The target is an HTH-like domain-containing protein from Thalassospira marina.

Target sequence: MNERDLVNVLNEMYEGAASGEAAVMVHLFGIKYANQIKAADTSPSRLAKLSNVPDSYGVEINKGVNLSKFVSVK

Starting antibody Fv, numbered sequentially along each chain: VH: EVQLQQSGAELVKPGASVKLSCTASGFTLQVFYTHWVKQRPEQGLEWIGRIFTPFGMIKYDPKFQGKATITADTSSNTAYLQLSSLTSEDTAVYYCARNSLIAYWGQGTTLTVSS VL: DIVLTQSQKFMSTSVGDRVSVTCKASQNIGNYLAWYQQKPGQSPKALIYSATNRYSGVPDRFTGSGSGTDFTLTISNVQSEDLAEYFCQQSYNTIYTFGGGTKLEIK

All structures and all verdicts on binding here are computed, not measured.

## Mutant 1: VH 32 and 100

What happens on swapping VH phenylalanine 32 to threonine and VH serine 100 to tyrosine?

Result: The mutant comes out far behind its parent, the starting design, in the prediction. VH Thr32 hydrogen-bonds to target Glu12 but gives up packing on target Asn8. VH Tyr100 adds packing yet loses serine's bond to that glutamate's backbone. Contacts fade in other loops too, though neither swap can be blamed alone.

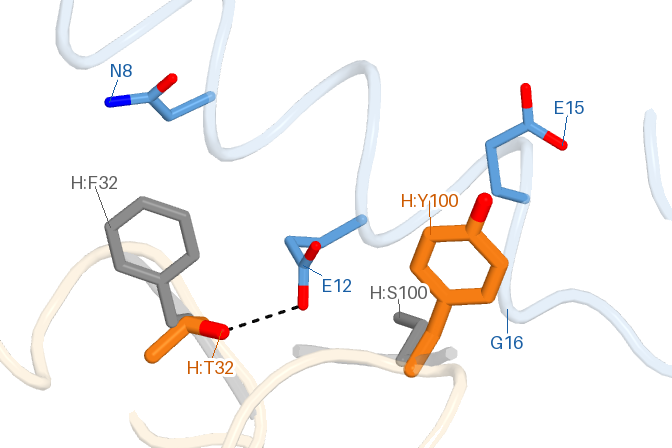
VH phenylalanine 32 to threonine and serine 100 to tyrosine (old side chains gray, new orange), with target Asn8, Glu12, Glu15 and Gly16 (blue). Here and below, any dashes link polar atoms that lie close in one sampled model; the text goes by what most predictions agree on, which may be fewer bonds.

## Mutant 2: VH 52

How does VH phenylalanine 52 to tryptophan fare?

Result: It underperforms badly in silico. The phenyl ring rests against target Glu12 and Met13, whereas the mutant cannot be placed reliably. The larger indole may not fit.

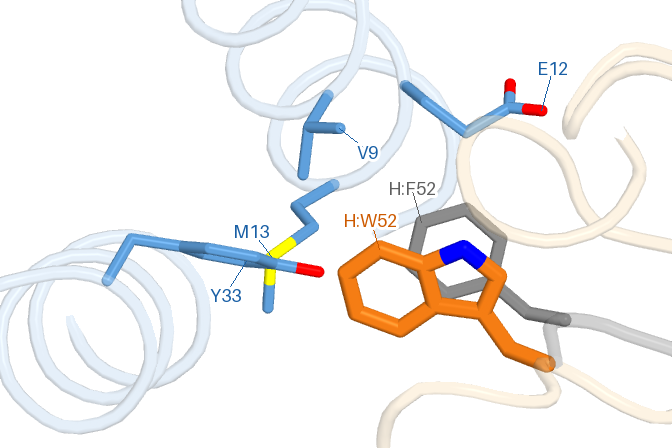
VH phenylalanine 52 to tryptophan, with target Val9, Glu12, Met13 and Tyr33.

## Mutant 3: VH 32

What about VH phenylalanine 32 to tyrosine?

Result: The prediction is about level, so the parent stays. Either ring lies against target Asn8 and Glu12, and the added hydroxyl finds no target partner.

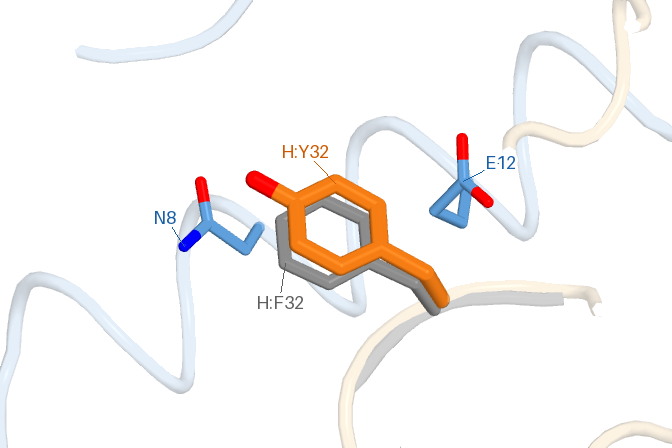
VH phenylalanine 32 to tyrosine, with target Asn8 and Glu12.

## Mutant 4: VH 52 and 100

What comes of pairing VH phenylalanine 52 to isoleucine with VH serine 100 to arginine?

Result: The pair falls far behind in the prediction. Both original residues touch target Glu12, but the mutant has no dependable binding geometry. Losing the flat ring, adding a long charged chain, or both could be responsible.

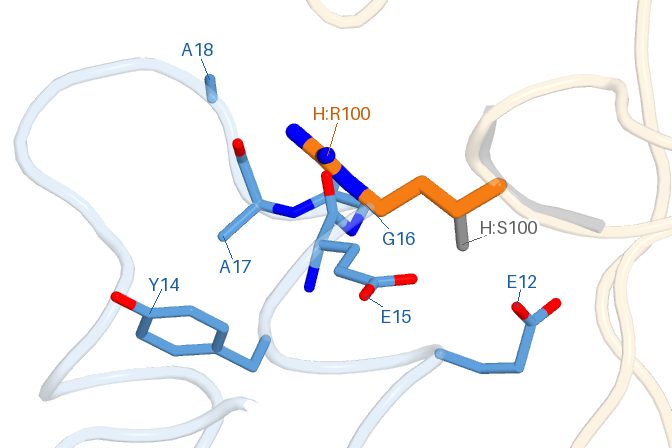
VH serine 100 to arginine, overlaid on the parent's pose, with target Glu12 and Tyr14 through Ala18.

## Mutant 5: VH 100

Does VH serine 100 to leucine change anything?

Result: It roughly ties in silico and is not kept. Leucine retains the bond from its backbone to target Glu12 and packs against target Glu15 and Gly16. The added packing may offset the loss of serine's other bond, of VH Asn99's bond to target Glu12, and of packing by VH Leu101 and VL Tyr32.

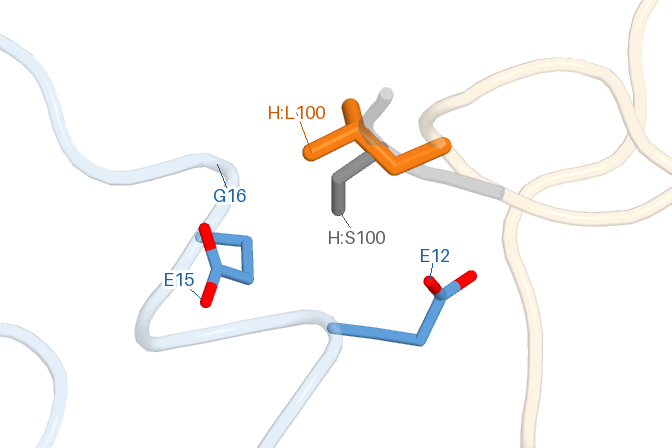
VH serine 100 to leucine, with target Glu12, Glu15 and Gly16.

## Mutant 6: VH 32 and 52

How does VH phenylalanine 32 to tyrosine do alongside VH phenylalanine 52 to lysine?

Result: This mutant underperforms by a wide margin in silico, with no trustworthy placement. The tyrosine was neutral alone, so suspicion falls on the lysine, which puts a charge where a ring covered hydrophobic target Met13.

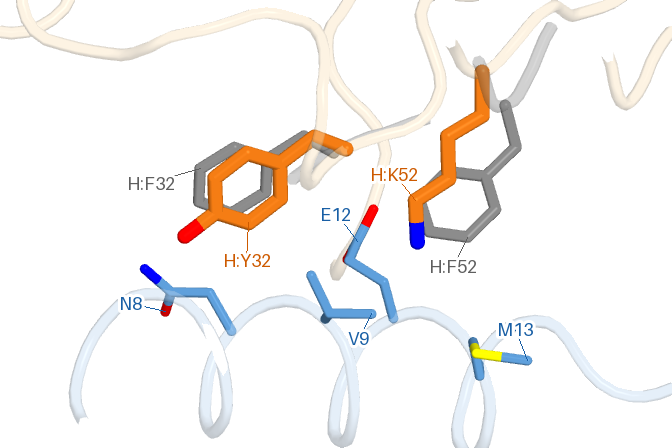
VH phenylalanine 32 to tyrosine and phenylalanine 52 to lysine, overlaid on the parent's pose, with target Asn8, Val9, Glu12 and Met13.

## Mutant 7: VH 57

What does VH methionine 57 to phenylalanine do?

Result: It comes out ahead in the prediction and becomes the parent. Both side chains lean on target Met25, so the contacts alone don't explain the gain. A rigid ring may suit this greasy patch better than a flexible chain.

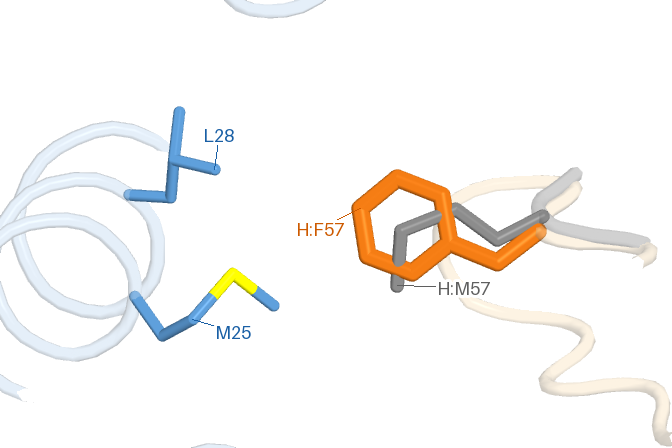
VH methionine 57 to phenylalanine, with target Met25 and Leu28.

## Mutant 8: VH 54

Where does VH proline 54 to phenylalanine land?

Result: Far behind the parent in the prediction. The ring reaches target Met1, Val9 and Tyr33, and its backbone hydrogen bond moves from target Lys32 to Tyr33. Meanwhile VH Asn99 loses its bond to target Glu12, suggesting that the bulk disturbs the fit elsewhere.

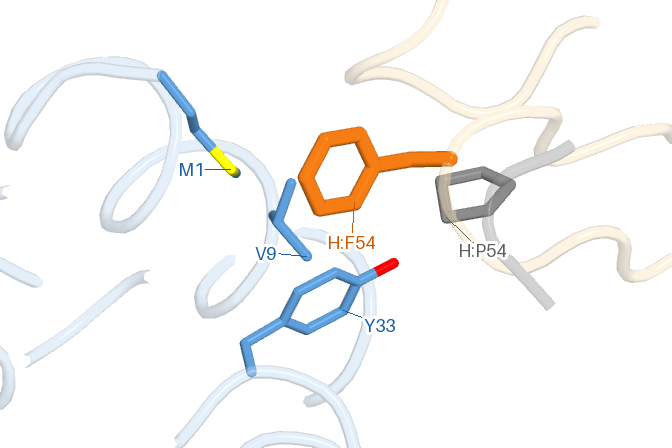
VH proline 54 to phenylalanine, with target Met1, Val9 and Tyr33.

## Mutant 9: VH 50 and 100

What follows from VH arginine 50 to lysine plus VH serine 100 to threonine?

Result: The mutant underperforms in silico. Arginine bonds to the backbone of target Gly16, while the shorter lysine holds no lasting contact. VH Thr100 adds a bond to target Glu12, but VH Leu101 slips off target Glu15. Either swap could carry the cost.

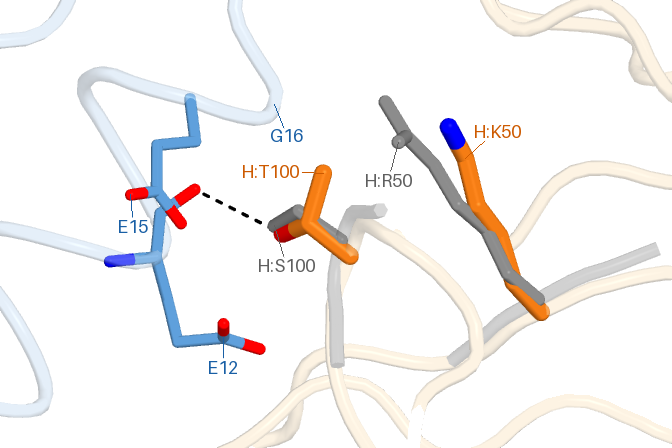
VH arginine 50 to lysine and serine 100 to threonine, with target Glu12, Glu15 and Gly16.

## Mutant 10: VL 92 and 96

How about VL tyrosine 92 to serine with VL tyrosine 96 to glutamine?

Result: Predicted binding is essentially unchanged, and the parent stands. VL Ser92 stops packing on target Ser19 but keeps their backbone-to-backbone bond. VL Tyr96 only grazes target Gly16, and glutamine makes no stable contact. Neither ring seems essential.

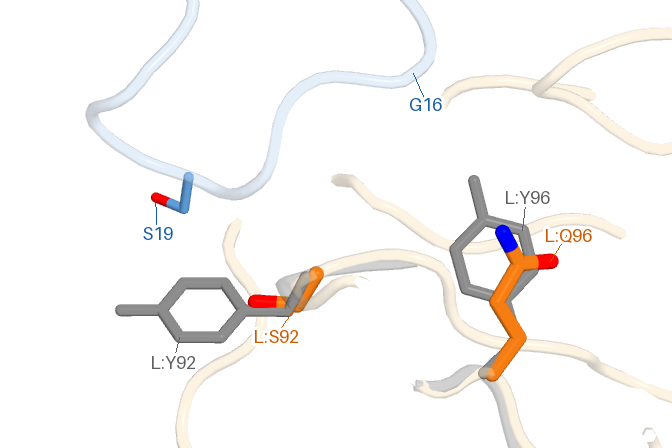
VL tyrosine 92 to serine and tyrosine 96 to glutamine, with target Gly16 and Ser19.

## Mutant 11: VH 32 and 50

What if VH phenylalanine 32 to tyrosine accompanies VH arginine 50 to glutamate?

Result: The prediction puts it behind the parent. The antibody sits differently: VH Glu50 forms a salt bridge with target Arg4, replacing the bond to target Gly16, and VH Tyr32 hydrogen-bonds to target Asn11, Glu12 and Glu15. Since tyrosine alone was neutral earlier, the charge reversal is the likelier cause.

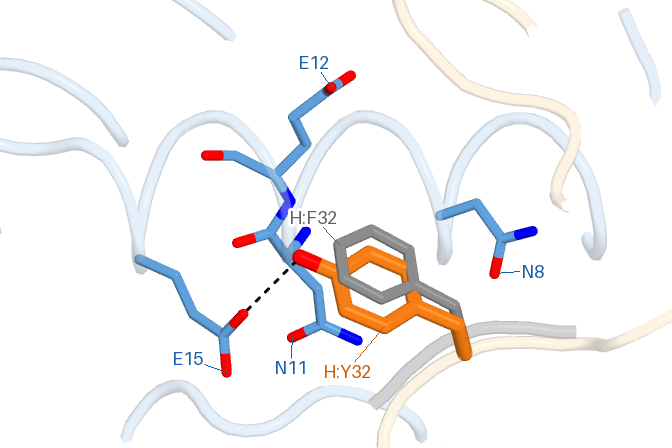
VH phenylalanine 32 to tyrosine, with the parent overlaid on the mutant's pose, beside target Asn8, Asn11, Glu12 and Glu15.

## Mutant 12: VH 55 and 101

How do VH phenylalanine 55 to methionine and VH leucine 101 to arginine fare together?

Result: They outperform the parent in silico, and both carry forward. VH Arg101 keeps leucine's packing on target Glu15 and adds a salt bridge. VH Met55 holds target Met13, Lys32 and Val73 but releases Leu28 and Tyr33. VH Pro54 now touches target Val9 and bonds to target Tyr33 instead of Lys32, while VH Arg50 loses its bond to target Gly16. The charge pairing plausibly helps, but neither swap is tested alone.

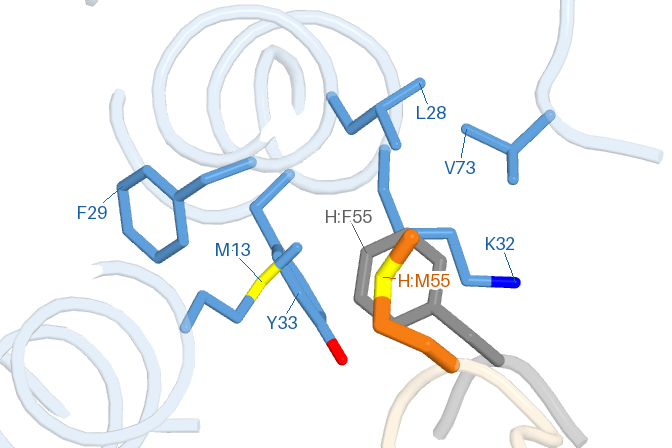
VH phenylalanine 55 to methionine, with target Met13, Leu28, Phe29, Lys32, Tyr33 and Val73.

## Mutant 13: VH 52 and VL 92

What is the effect of VH phenylalanine 52 to threonine with VL tyrosine 92 to tryptophan?

Result: It comes out far behind in the prediction, and its position on the target is uncertain. In the parent, VH Phe52 covers target Val9, Glu12 and Met13, and VL Tyr92 meets target Ser19. Small, polar threonine probably cannot replace the ring, though tryptophan may contribute.

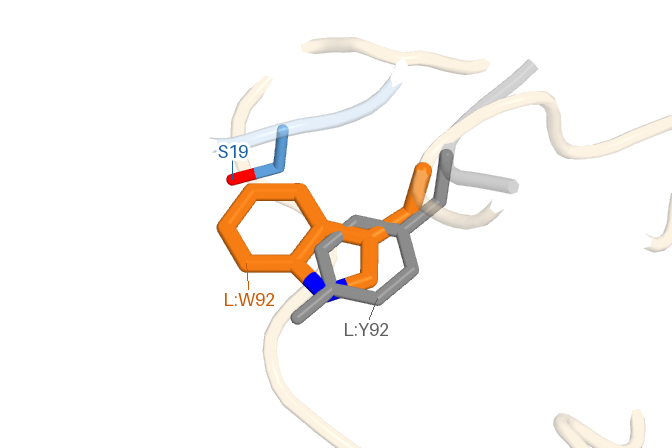
VL tyrosine 92 to tryptophan, with target Ser19.

## Mutant 14: VH 54 and 100

What about VH proline 54 to alanine and VH serine 100 to alanine?

Result: The mutant outperforms in silico and takes over as parent. VH Ala54 preserves proline's contacts. VH Ala100 gives up bonds to the target's backbone but still bonds to target Glu12 through its own, and still touches target Glu15. VH Asn99 loses packing on target Glu12, while VH Met55 gains target Leu28 and Tyr33, and VH Phe57 gains target Met13. Smaller residues may let the loops settle more snugly.

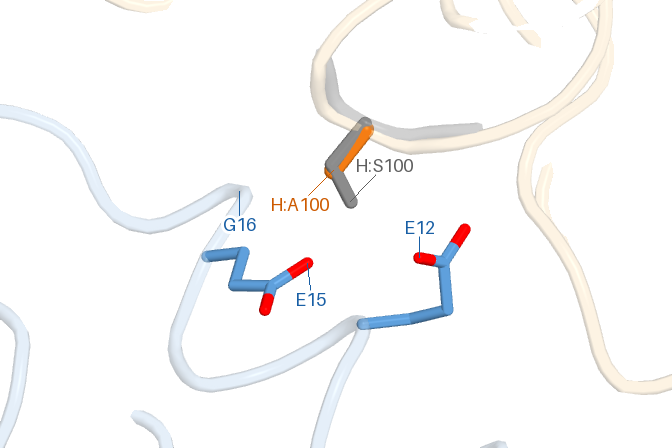
VH serine 100 to alanine, with target Glu12, Glu15 and Gly16.

## Mutant 15: VH 52 and 57

Where do VH phenylalanine 52 to tyrosine and VH phenylalanine 57 to arginine lead?

Result: In silico, the pair underperforms heavily. Both positions leave target Met13: VH Tyr52 moves to target Met25, and VH Arg57 forms a salt bridge with target Glu21. VH Val31 also loses target Asp5 and Asn8. The new charge pair apparently cannot repay the lost packing.

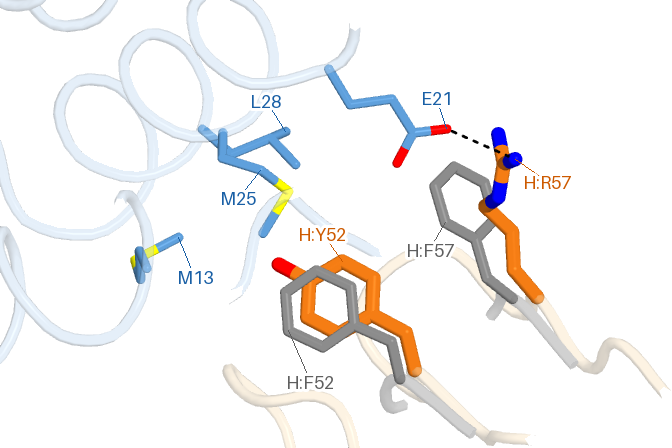
VH phenylalanine 52 to tyrosine and phenylalanine 57 to arginine, with the parent overlaid on the mutant's pose, beside target Met13, Glu21, Met25 and Leu28.

## What this target wants

The best design is mutant 14, far ahead of the start in the prediction and with a confidently modelled interface. It carries VH Ala54, Met55, Phe57, Ala100 and Arg101.

Final sequence: VH: EVQLQQSGAELVKPGASVKLSCTASGFTLQVFYTHWVKQRPEQGLEWIGRIFTAMGFIKYDPKFQGKATITADTSSNTAYLQLSSLTSEDTAVYYCARNARIAYWGQGTTLTVSS VL: DIVLTQSQKFMSTSVGDRVSVTCKASQNIGNYLAWYQQKPGQSPKALIYSATNRYSGVPDRFTGSGSGTDFTLTISNVQSEDLAEYFCQQSYNTIYTFGGGTKLEIK

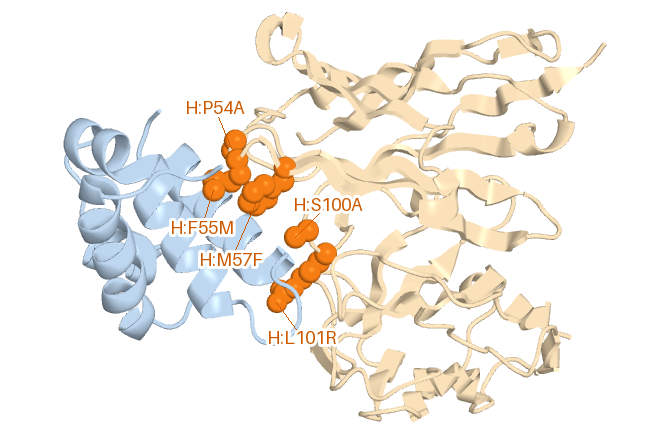
The final complex, with the target pale blue, the antibody pale orange and side chains that differ from the start as orange spheres.

The predictions favor hydrophobic cover around target Met13, supplied by VH Phe52, Met55 and Phe57. VH Phe52 looks least negotiable: every mutant replacing it falls far behind, although only tryptophan is tried alone.

They also favor hydrogen bonds to target Glu12, from VH Asn99 and the backbones of VH Tyr33 and Ala100, and a positive side chain at VH 101 facing target Glu15. VH Val31 and an aromatic ring at VH 32 pack around target Asn8, while VL 92 holds target Ser19 through its backbone and seems not to need a ring.

Small residues at VH 54 and 100 do best together, though leucine is tolerated at 100. The predictions argue against a bulky ring at VH 54, probably against a negative charge at VH 50, and against trading the packing on target Met13 for a salt bridge elsewhere.